# Design review: a minibinder against GMP synthase

The target was GMP synthase from Bacilli, an enzyme of guanine nucleotide synthesis; the sequence used may be a single domain. The site comprised an exposed strand and its neighboring loops.

Target sequence: MKMNVLQHSIHEGIGLIGEWAENNGYEVNVYQAANNNVKLPEVIDTDMLVVLGGPMSVNDDEEWIVKERELIRGMLMAHKSYLGICFGAQQLSKTLGGDVSSCPKEVGWGEVKRLSNIIPGVPEKLDVLHWHGEQFRLPTEATPLFSSPLVENQGFIINENAIGLQFHLEMNEAGVREVVENDSKFIKGNKLKQSAADILKHKIPEMNKQALFAMLDYIKD

Starting binder, 67 residues: VRYRVADGYAQLRQGPNTYIAFPLREAGARRPRDGDYESSDADFEAFAEENVEPEQLELVRAYLRAR

Here is the predicted structure of the unmutated complex.
Amino acid sequence: MKMNVLQHSIHEGIGLIGEWAENNGYEVNVYQAANNNVKLPEVIDTDMLVVLGGPMSVNDDEEWIVKERELIRGMLMAHKSYLGICFGAQQLSKTLGGDVSSCPKEVGWGEVKRLSNIIPGVPEKLDVLHWHGEQFRLPTEATPLFSSPLVENQGFIINENAIGLQFHLEMNEAGVREVVENDSKFIKGNKLKQSAADILKHKIPEMNKQALFAMLDYIKD
Amino acid sequence: VRYRVADGYAQLRQGPNTYIAFPLREAGARRPRDGDYESSDADFEAFAEENVEPEQLELVRAYLRAR
Repeated sequence: MKMNVLQHSIHEGIGLIGEWAENNGYEVNVYQAANNNVKLPEVIDTDMLVVLGGPMSVNDDEEWIVKERELIRGMLMAHKSYLGICFGAQQLSKTLGGDVSSCPKEVGWGEVKRLSNIIPGVPEKLDVLHWHGEQFRLPTEATPLFSSPLVENQGFIINENAIGLQFHLEMNEAGVREVVENDSKFIKGNKLKQSAADILKHKIPEMNKQALFAMLDYIKD
Repeated sequence: VRYRVADGYAQLRQGPNTYIAFPLREAGARRPRDGDYESSDADFEAFAEENVEPEQLELVRAYLRAR
């Protein structure tokens, strides 16, 4: 089984997704996708595609962003597994005709509410890491999965095999430290009103790993 | 370090089941041969300086340090 991962920043890695992949017999190949000269993996060589976050907008005028959506569309047409996180969720929405626009900036720990019980093992509420200033509209085909008070669309599922999450469940303690240390200026003016110190001292809820793994188990073929 | 050359990539082994794919340059007729390799960190860095896309070199160095 091959999990191909599109990474857009060295500071935003696969995190806990790597543990799940090891436990489920996936070979993980991480691609540095934010480059117009990069050859992306092909659909036929991919059992699960994971598209991580990044500092850019899906609306930026870069060839690699469009090429990435072509791969995502290919995965959807082949009925293969997809997980998009933050930027990767926005790419999934935009691939299916959704729109991506500015939203109230959320940076730090905040609650999301489950909107559907289609995925076994996902609790009604999760305390998750937010790190975004843009939001997606749901594609017509989407089942909504999560919302927050400030941002209505926090997650969705397509065809029982493709999930987009605006928030982060994949980060371990090192991952949280990495984004705080390397993007701390993004914290300023966020609507959750958390400092870097507030974010770093917050323990990662153990339920987040369970919820992430339940979602990966659900979309796995 | 262990790495694989295949499909236009040098794939650095980062863990038991994890590889970091670095795109190879499309420079001329001199391409590294496909296969499995084992080398020192310094020899892999020298290989990457010659064969990997130049804008990836800081990432190569960062991944080598993270091992």

Initially, the binder's third strand paired with the backbone of target Val28 and Val30, while its second helix lay against target Ile10 and Gln32. All structures and binding effects here were model predictions, and experiments might show otherwise. Each mutant carried binder edits made on the current lead, the best design so far, and was compared with it.

## The second helix and the paired strand

The first mutant changed leucine 59 to isoleucine, at a helix position touching target Ile10 and Gln32. It ranked higher and became the current lead. Isoleucine kept these contacts, and binder Gln56 now reached target Gln32, so the different branching may have seated the helix better.

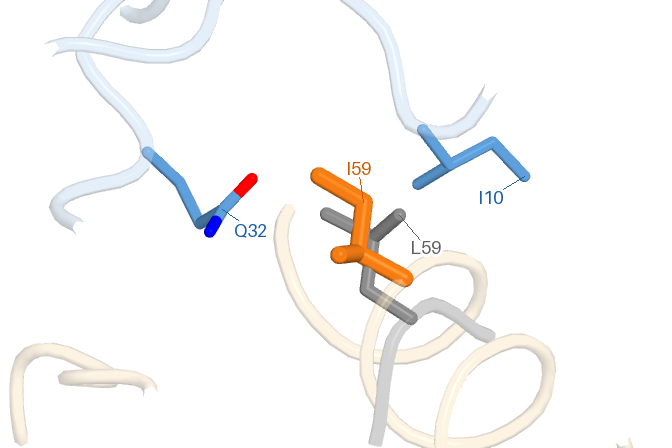
Leucine 59 to isoleucine, with the old side chain gray, the new one orange, and target Ile10 and Gln32 blue. Dashes in these pictures mark polar contacts in a single prediction; some don't hold up in repeat predictions, and the text doesn't count them.

Asparagine 17 to aspartate came with glutamate 55 to asparagine. Binder Asn17 had touched target Glu22 and hydrogen-bonded to the Tyr26 and Val28 backbones; binder Glu55 had engaged target Asn35 and Asn37. Computed binding went down. Asp17 kept only the Val28 bond, and Asn55 bonded to the target's Asn36 backbone. Negative charge near target Glu22 may have been unfavorable, though neither edit was isolated.

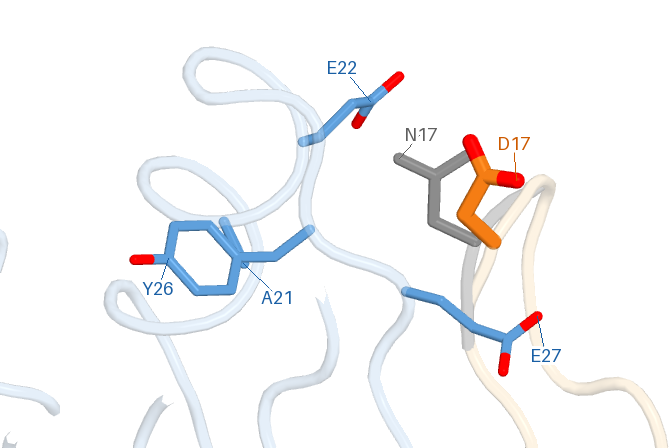
Asparagine 17 to aspartate, beside target Glu22, Tyr26 and Glu27.

Next were alanine 21 to tyrosine and isoleucine 59 to asparagine. The alanine had paired with target Val30 and touched Tyr31; the isoleucine had met target Ile10 and Gln32. The predicted effect was positive, and both were kept. Tyr21 spread over target Asn29, Val30 and Tyr31, adding hydrogen bonds to Asn29 and the Gln32 backbone. Asn59 stayed against target Ile10 and hydrogen-bonded to Gln32. Either aromatic coverage or the amide pairing could have helped.

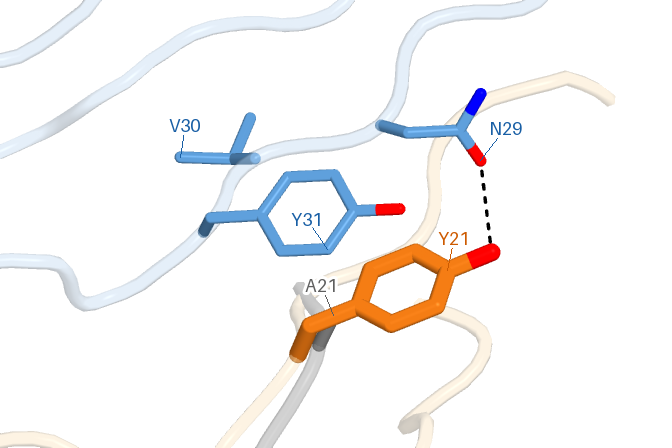
Alanine 21 to tyrosine, with target Asn29, Val30 and Tyr31.

Threonine 18 to arginine altered a strand residue resting on target Val28. The mutant ranked lower. Arginine still met Val28, but binder Ile20 lost target Val30, and binder Tyr63 lost target Gln7 and Ile10. A long, charged side chain on this nonpolar spot may have shifted the binder.

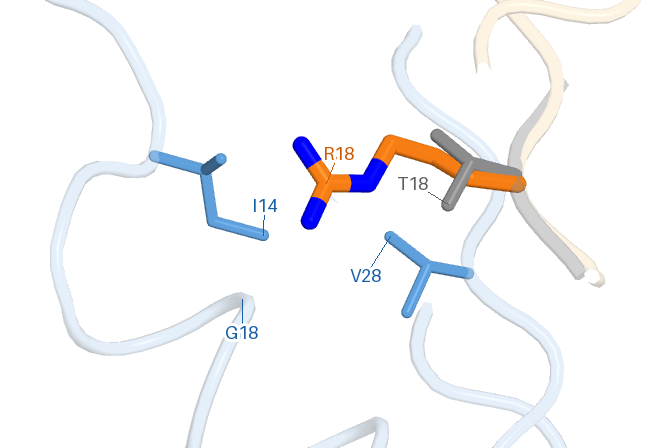
Threonine 18 to arginine, near target Ile14 and Val28.

## Around the target's Asn35 to Pro41 loop

One mutant combined tyrosine 9 to proline, glutamate 55 to serine and alanine 62 to leucine. Tyr9, on the binder's second strand, had lain against target Tyr31 and Lys39 and bonded to the latter's backbone. Glu55 had bonded to target Asn35, and Ala62 had touched target Ile10. Computed binding went down sharply, and no reliable complex emerged. Proline, which lacks a backbone NH, may have disrupted the strand, but the other edits could have contributed.

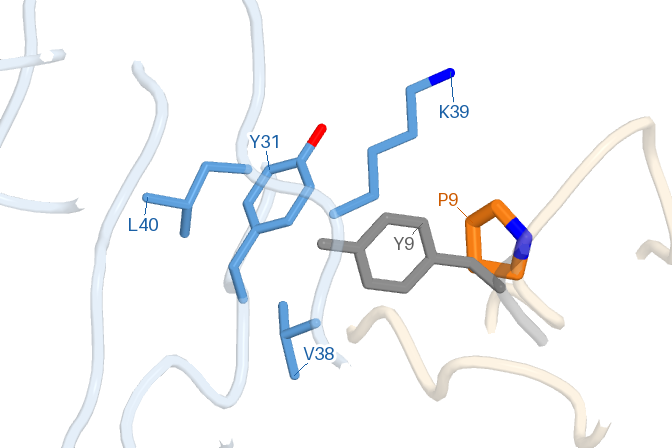
Tyrosine 9 to proline, with target Tyr31, Lys39 and Leu40.

Glutamate 53 to aspartate and glutamine 56 to glycine changed a loop residue contacting target Asn35 and Asn37 and a helix residue touching target Gln32. The ranking was essentially unchanged, and the current lead stayed. Asp53 hydrogen-bonded to both asparagines, perhaps offsetting the contact that Gly56 gave up.

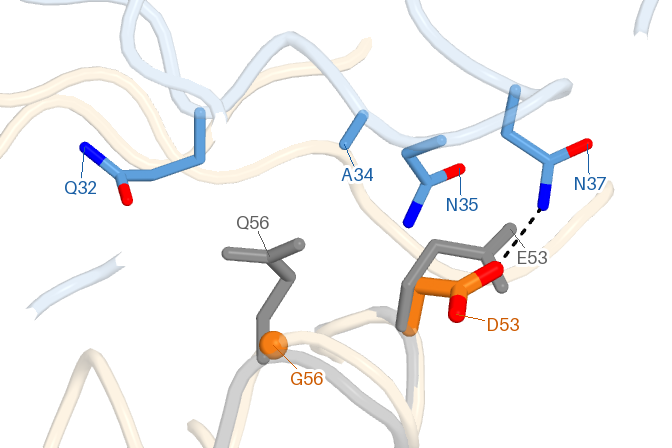
Glutamate 53 to aspartate and glutamine 56 to glycine, near target Gln32, Asn35 and Asn37.

Proline 23 to threonine replaced a third-strand residue lying against target Asn35. Computed binding went up, and the edit was carried forward. Threonine only grazed target Asn37, Val38 and Lys39, while binder Asp7 gained a backbone hydrogen bond to target Lys39 and binder Tyr21 lost its bond to target Gln32. Removing the rigid ring possibly let the binder settle against the loop.

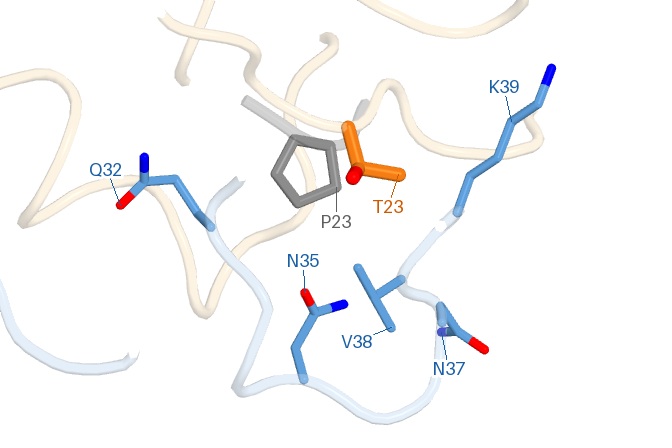
Proline 23 to threonine, beside target Asn35, Asn37, Val38 and Lys39.

## Near target Val30 and Ile10

Isoleucine 20 to leucine changed a strand side chain touching target Val30. The predicted effect was negative. The contacts stayed the same and did not explain it, although isoleucine's greater preference for strands might.

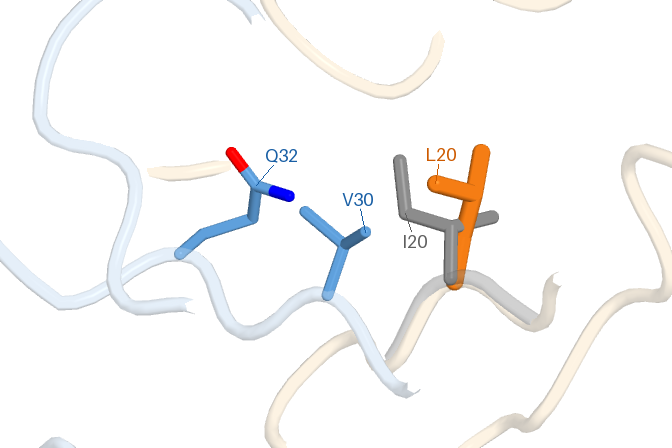
Isoleucine 20 to leucine, with target Val30 and Gln32.

Glutamate 58 to leucine involved a helix position without lasting target contact. Computed binding held about level, and the edit was not kept. Leucine only brushed target Ile10, probably too lightly to matter, and binder Asn17 lost its bond to target Tyr26.

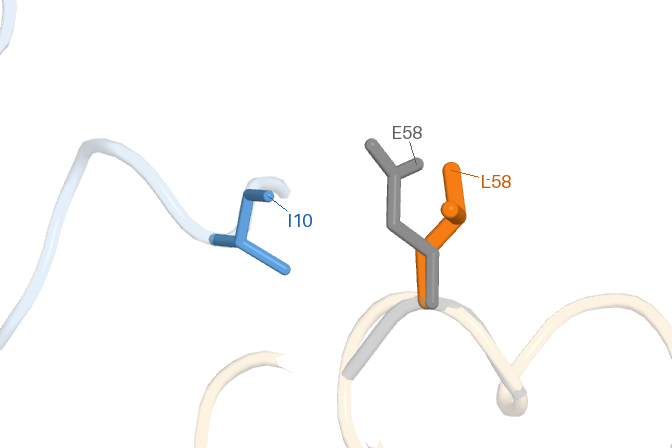
Glutamate 58 to leucine, near target Ile10.

## The binder's loops and their neighbors

Asparagine 17 to histidine, phenylalanine 22 to asparagine and glutamate 53 to lysine came together. Asn17 had contacted target Glu22, Tyr26 and Val28, Phe22 target Gln32, and Glu53 target Asn37. This mutant ranked far lower and could not be placed with confidence. Losing an aromatic residue from the paired strand was one possible cause among the edits.

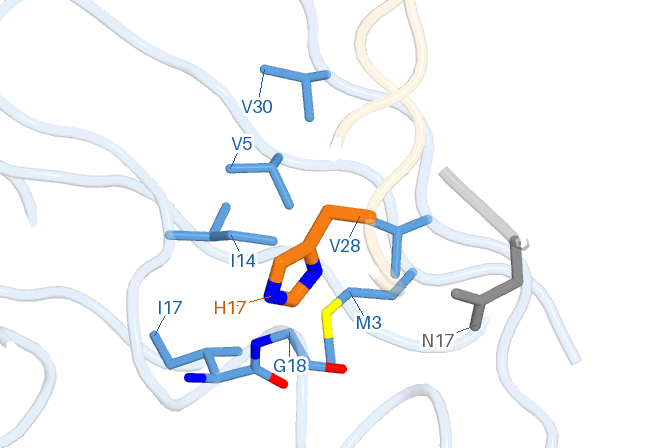
Asparagine 17 to histidine, overlaid on the earlier design's pose, with target Ile14, Val28 and Val30.

Aspartate 7 to tyrosine was paired with asparagine 17 to aspartate. Asp7 had made a backbone hydrogen bond to target Lys39, and Asn17 had the contacts just described. The predicted effect was strongly negative, leaving no dependable binding mode. Aspartate's recurrence suggested that acid suited position 17 poorly, but the bulky tyrosine could also have been responsible.

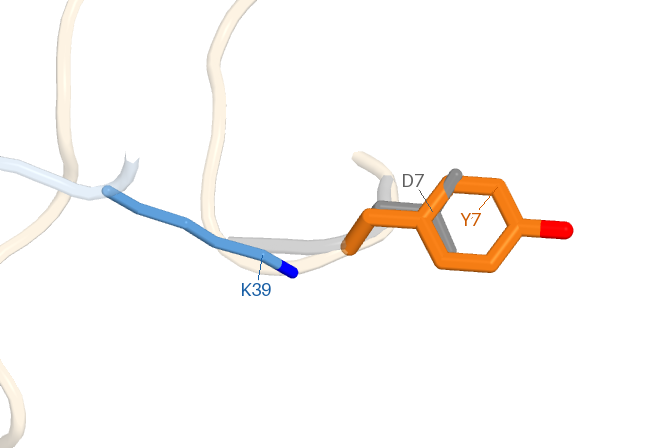
Aspartate 7 to tyrosine, overlaid on the earlier design's pose, near target Lys39.

Another mutant carried threonine 18 to leucine, glutamate 53 to leucine and glutamine 56 to leucine. Thr18 had touched target Val28, while Glu53 and Gln56 had hydrogen-bonded to target Asn37 and the Gln32 backbone, respectively. It ranked higher and became the current lead. Those bonds disappeared, as did that from binder Asn17 to target Tyr26, but each leucine kept its predecessor's neighbor, and Leu53 and Leu56 also reached target Val38. Burying that nonpolar side chain plausibly helped, though no edit was isolated.

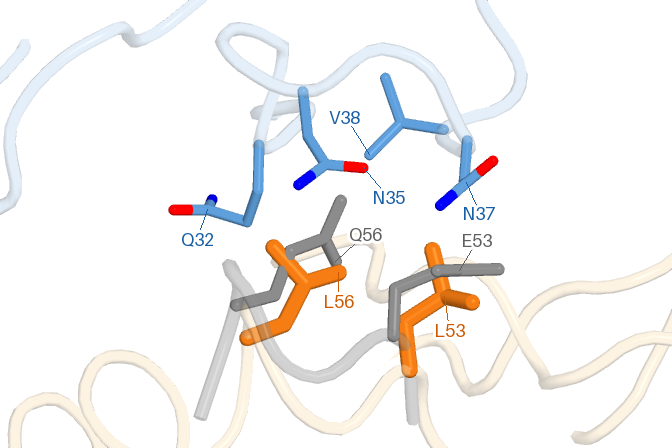
Glutamine 56 to leucine and glutamate 53 to leucine, around target Gln32, Asn37 and Val38.

## Target Gln32 and the flanks of the site

Asparagine 59 to leucine replaced a residue touching target Ile10 and hydrogen-bonding to Gln32. Computed binding went down. Leucine touched both but could not form the bond, suggesting that the polar link was worth more here than extra hydrocarbon.

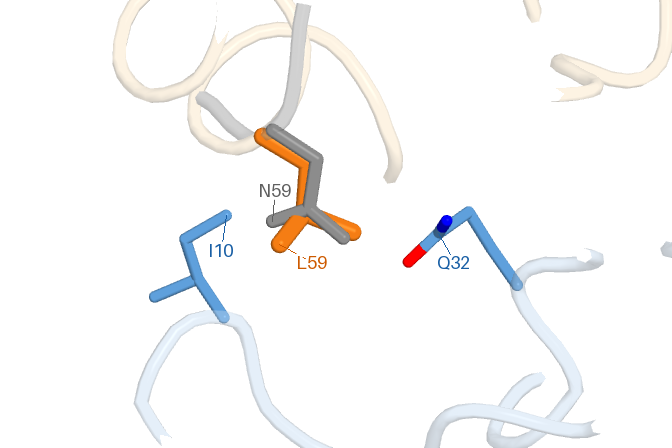
Asparagine 59 to leucine, with target Ile10 and Gln32.

Tyrosine 9 to leucine exchanged a side chain that lay on target Tyr31 and Lys39 and bonded to the Lys39 and Leu40 backbones. The predicted effect was roughly neutral, and tyrosine stayed. Leucine touched only Lys39, and other loop contacts lapsed. New contacts from binder Ile20 and Tyr21 to target Gln32 may have compensated.

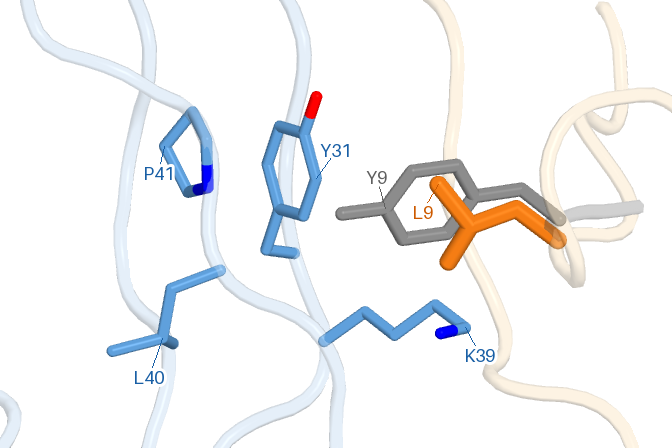
Tyrosine 9 to leucine, beside target Tyr31, Lys39 and Leu40.

Asparagine 17 to glycine changed a residue whose only contact by then was its backbone bond with target Val28. The mutant ranked about the same and was not adopted. Glycine preserved that bond, so the side chain appeared dispensable in this setting.

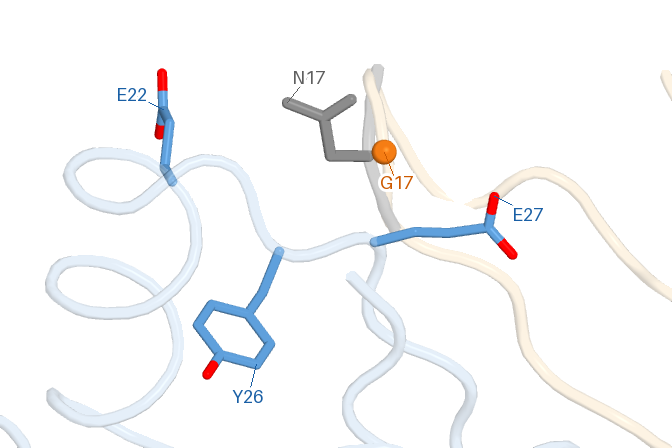
Asparagine 17 to glycine, near target Glu22, Tyr26 and Glu27.

Tyrosine 9 to leucine and asparagine 17 to glycine, at positions contacting the target as above, were then joined by glutamate 26 to proline, in a loop with no stable target contact. Computed binding went down steeply. Leu9 and Gly17 behaved as they had singly, and Pro26 made no lasting contact, but binder Leu56 lost target Val38, and binder Tyr63 lost target Gln7 and Ile10. Proline may have distorted the binder, or the separately tolerated edits may have been costly together.

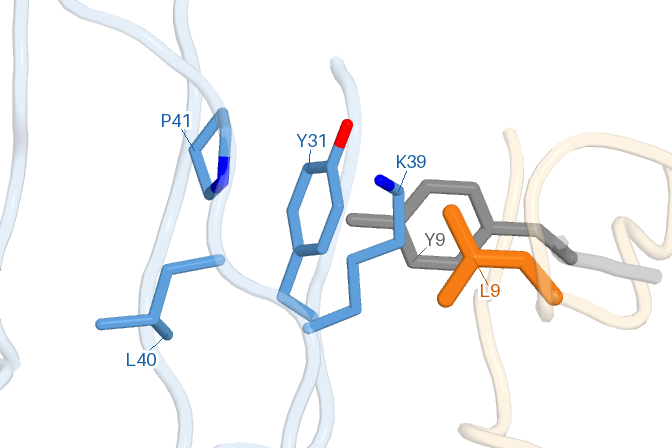
Tyrosine 9 to leucine, with target Tyr31, Lys39, Leu40 and Pro41.

Aspartate 7 to glutamate lengthened the loop residue making a backbone bond to target Lys39. The ranking hardly moved, and aspartate was retained. The bond persisted, presumably because it depended little on side-chain length.

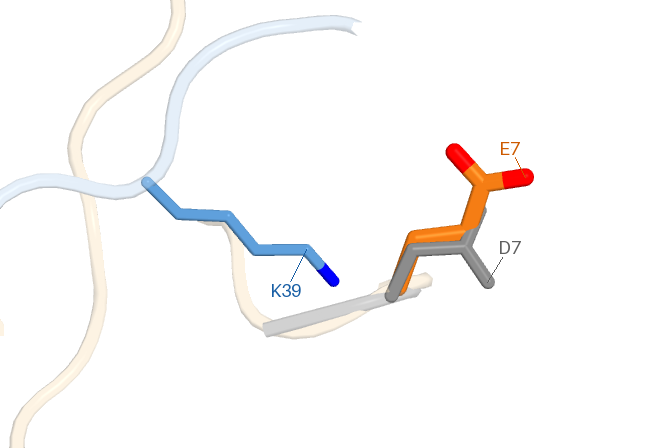
Aspartate 7 to glutamate, beside target Lys39.

Leucine 53 to lysine, leucine 56 to methionine and asparagine 59 to alanine were combined. The leucines had shared target Val38 and touched target Asn37 and Gln32, respectively; Asn59 had engaged target Ile10 and Gln32. The mutant ranked much lower. Lys53 only skimmed the loop, Met56 met target Gln32 and Asn35, and Ala59 touched Gln32 without bonding. Binder Thr23 also lost target Val38, and binder Tyr63 lost target Ile10. Uncovering these nonpolar residues and losing the Gln32 bond probably contributed.

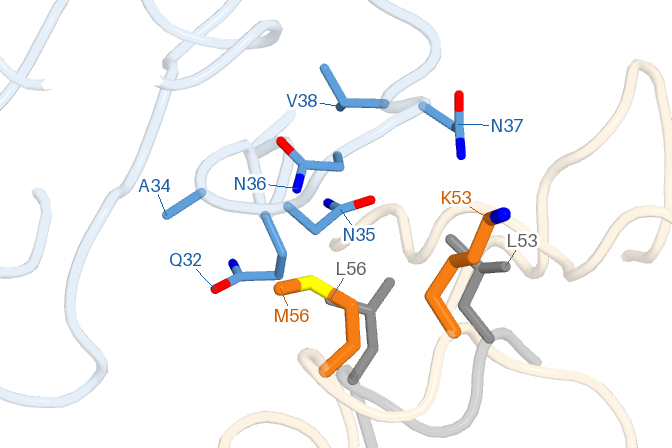
Leucine 56 to methionine and leucine 53 to lysine, near target Gln32, Asn35, Asn37 and Val38.

## The whole interface

The best design was the twelfth mutant, which ranked far higher than the start and had a confidently predicted interface. Its accumulated edits gave Leu18, Tyr21, Thr23, Leu53, Leu56 and Asn59.

Final sequence: VRYRVADGYAQLRQGPNLYIYFTLREAGARRPRDGDYESSDADFEAFAEENVLPELLENVRAYLRAR

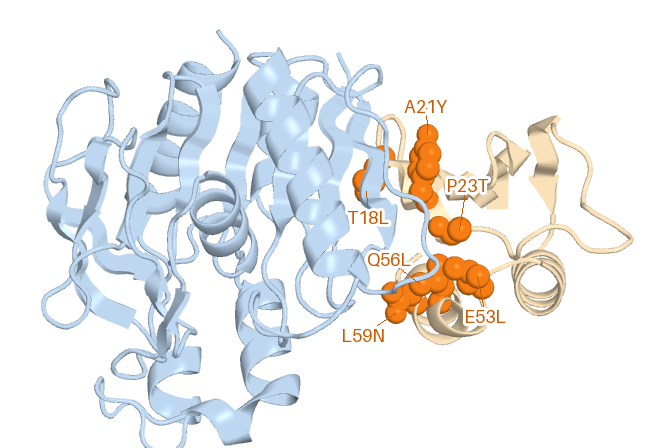
The final complex, with the target pale blue, the binder pale orange, and side chains differing from the start as orange spheres.

The predictions favored backbone pairing from binder Asn17, Tyr19 and Tyr21 to target Val28 and Val30, with isoleucine at binder position 20 and threonine at 23. On the helix, they favored an amide at 59 bonding to target Gln32, with binder Tyr63 staying against target Gln7 and Ile10. An aromatic ring at 21, leucine at 18, and leucines at 53 and 56 over target Val38 were favored too, though only in combinations.

They disfavored arginine at binder position 18 and leucine at 20 or 59. Combinations containing proline at 9 or 26, aspartate or histidine at 17, or lysine at 53 also ranked lower, although individual blame remained uncertain. Positions 7, 9, 17 and 58 each tolerated a single edit, but the predictions gave no assurance that such edits could be stacked.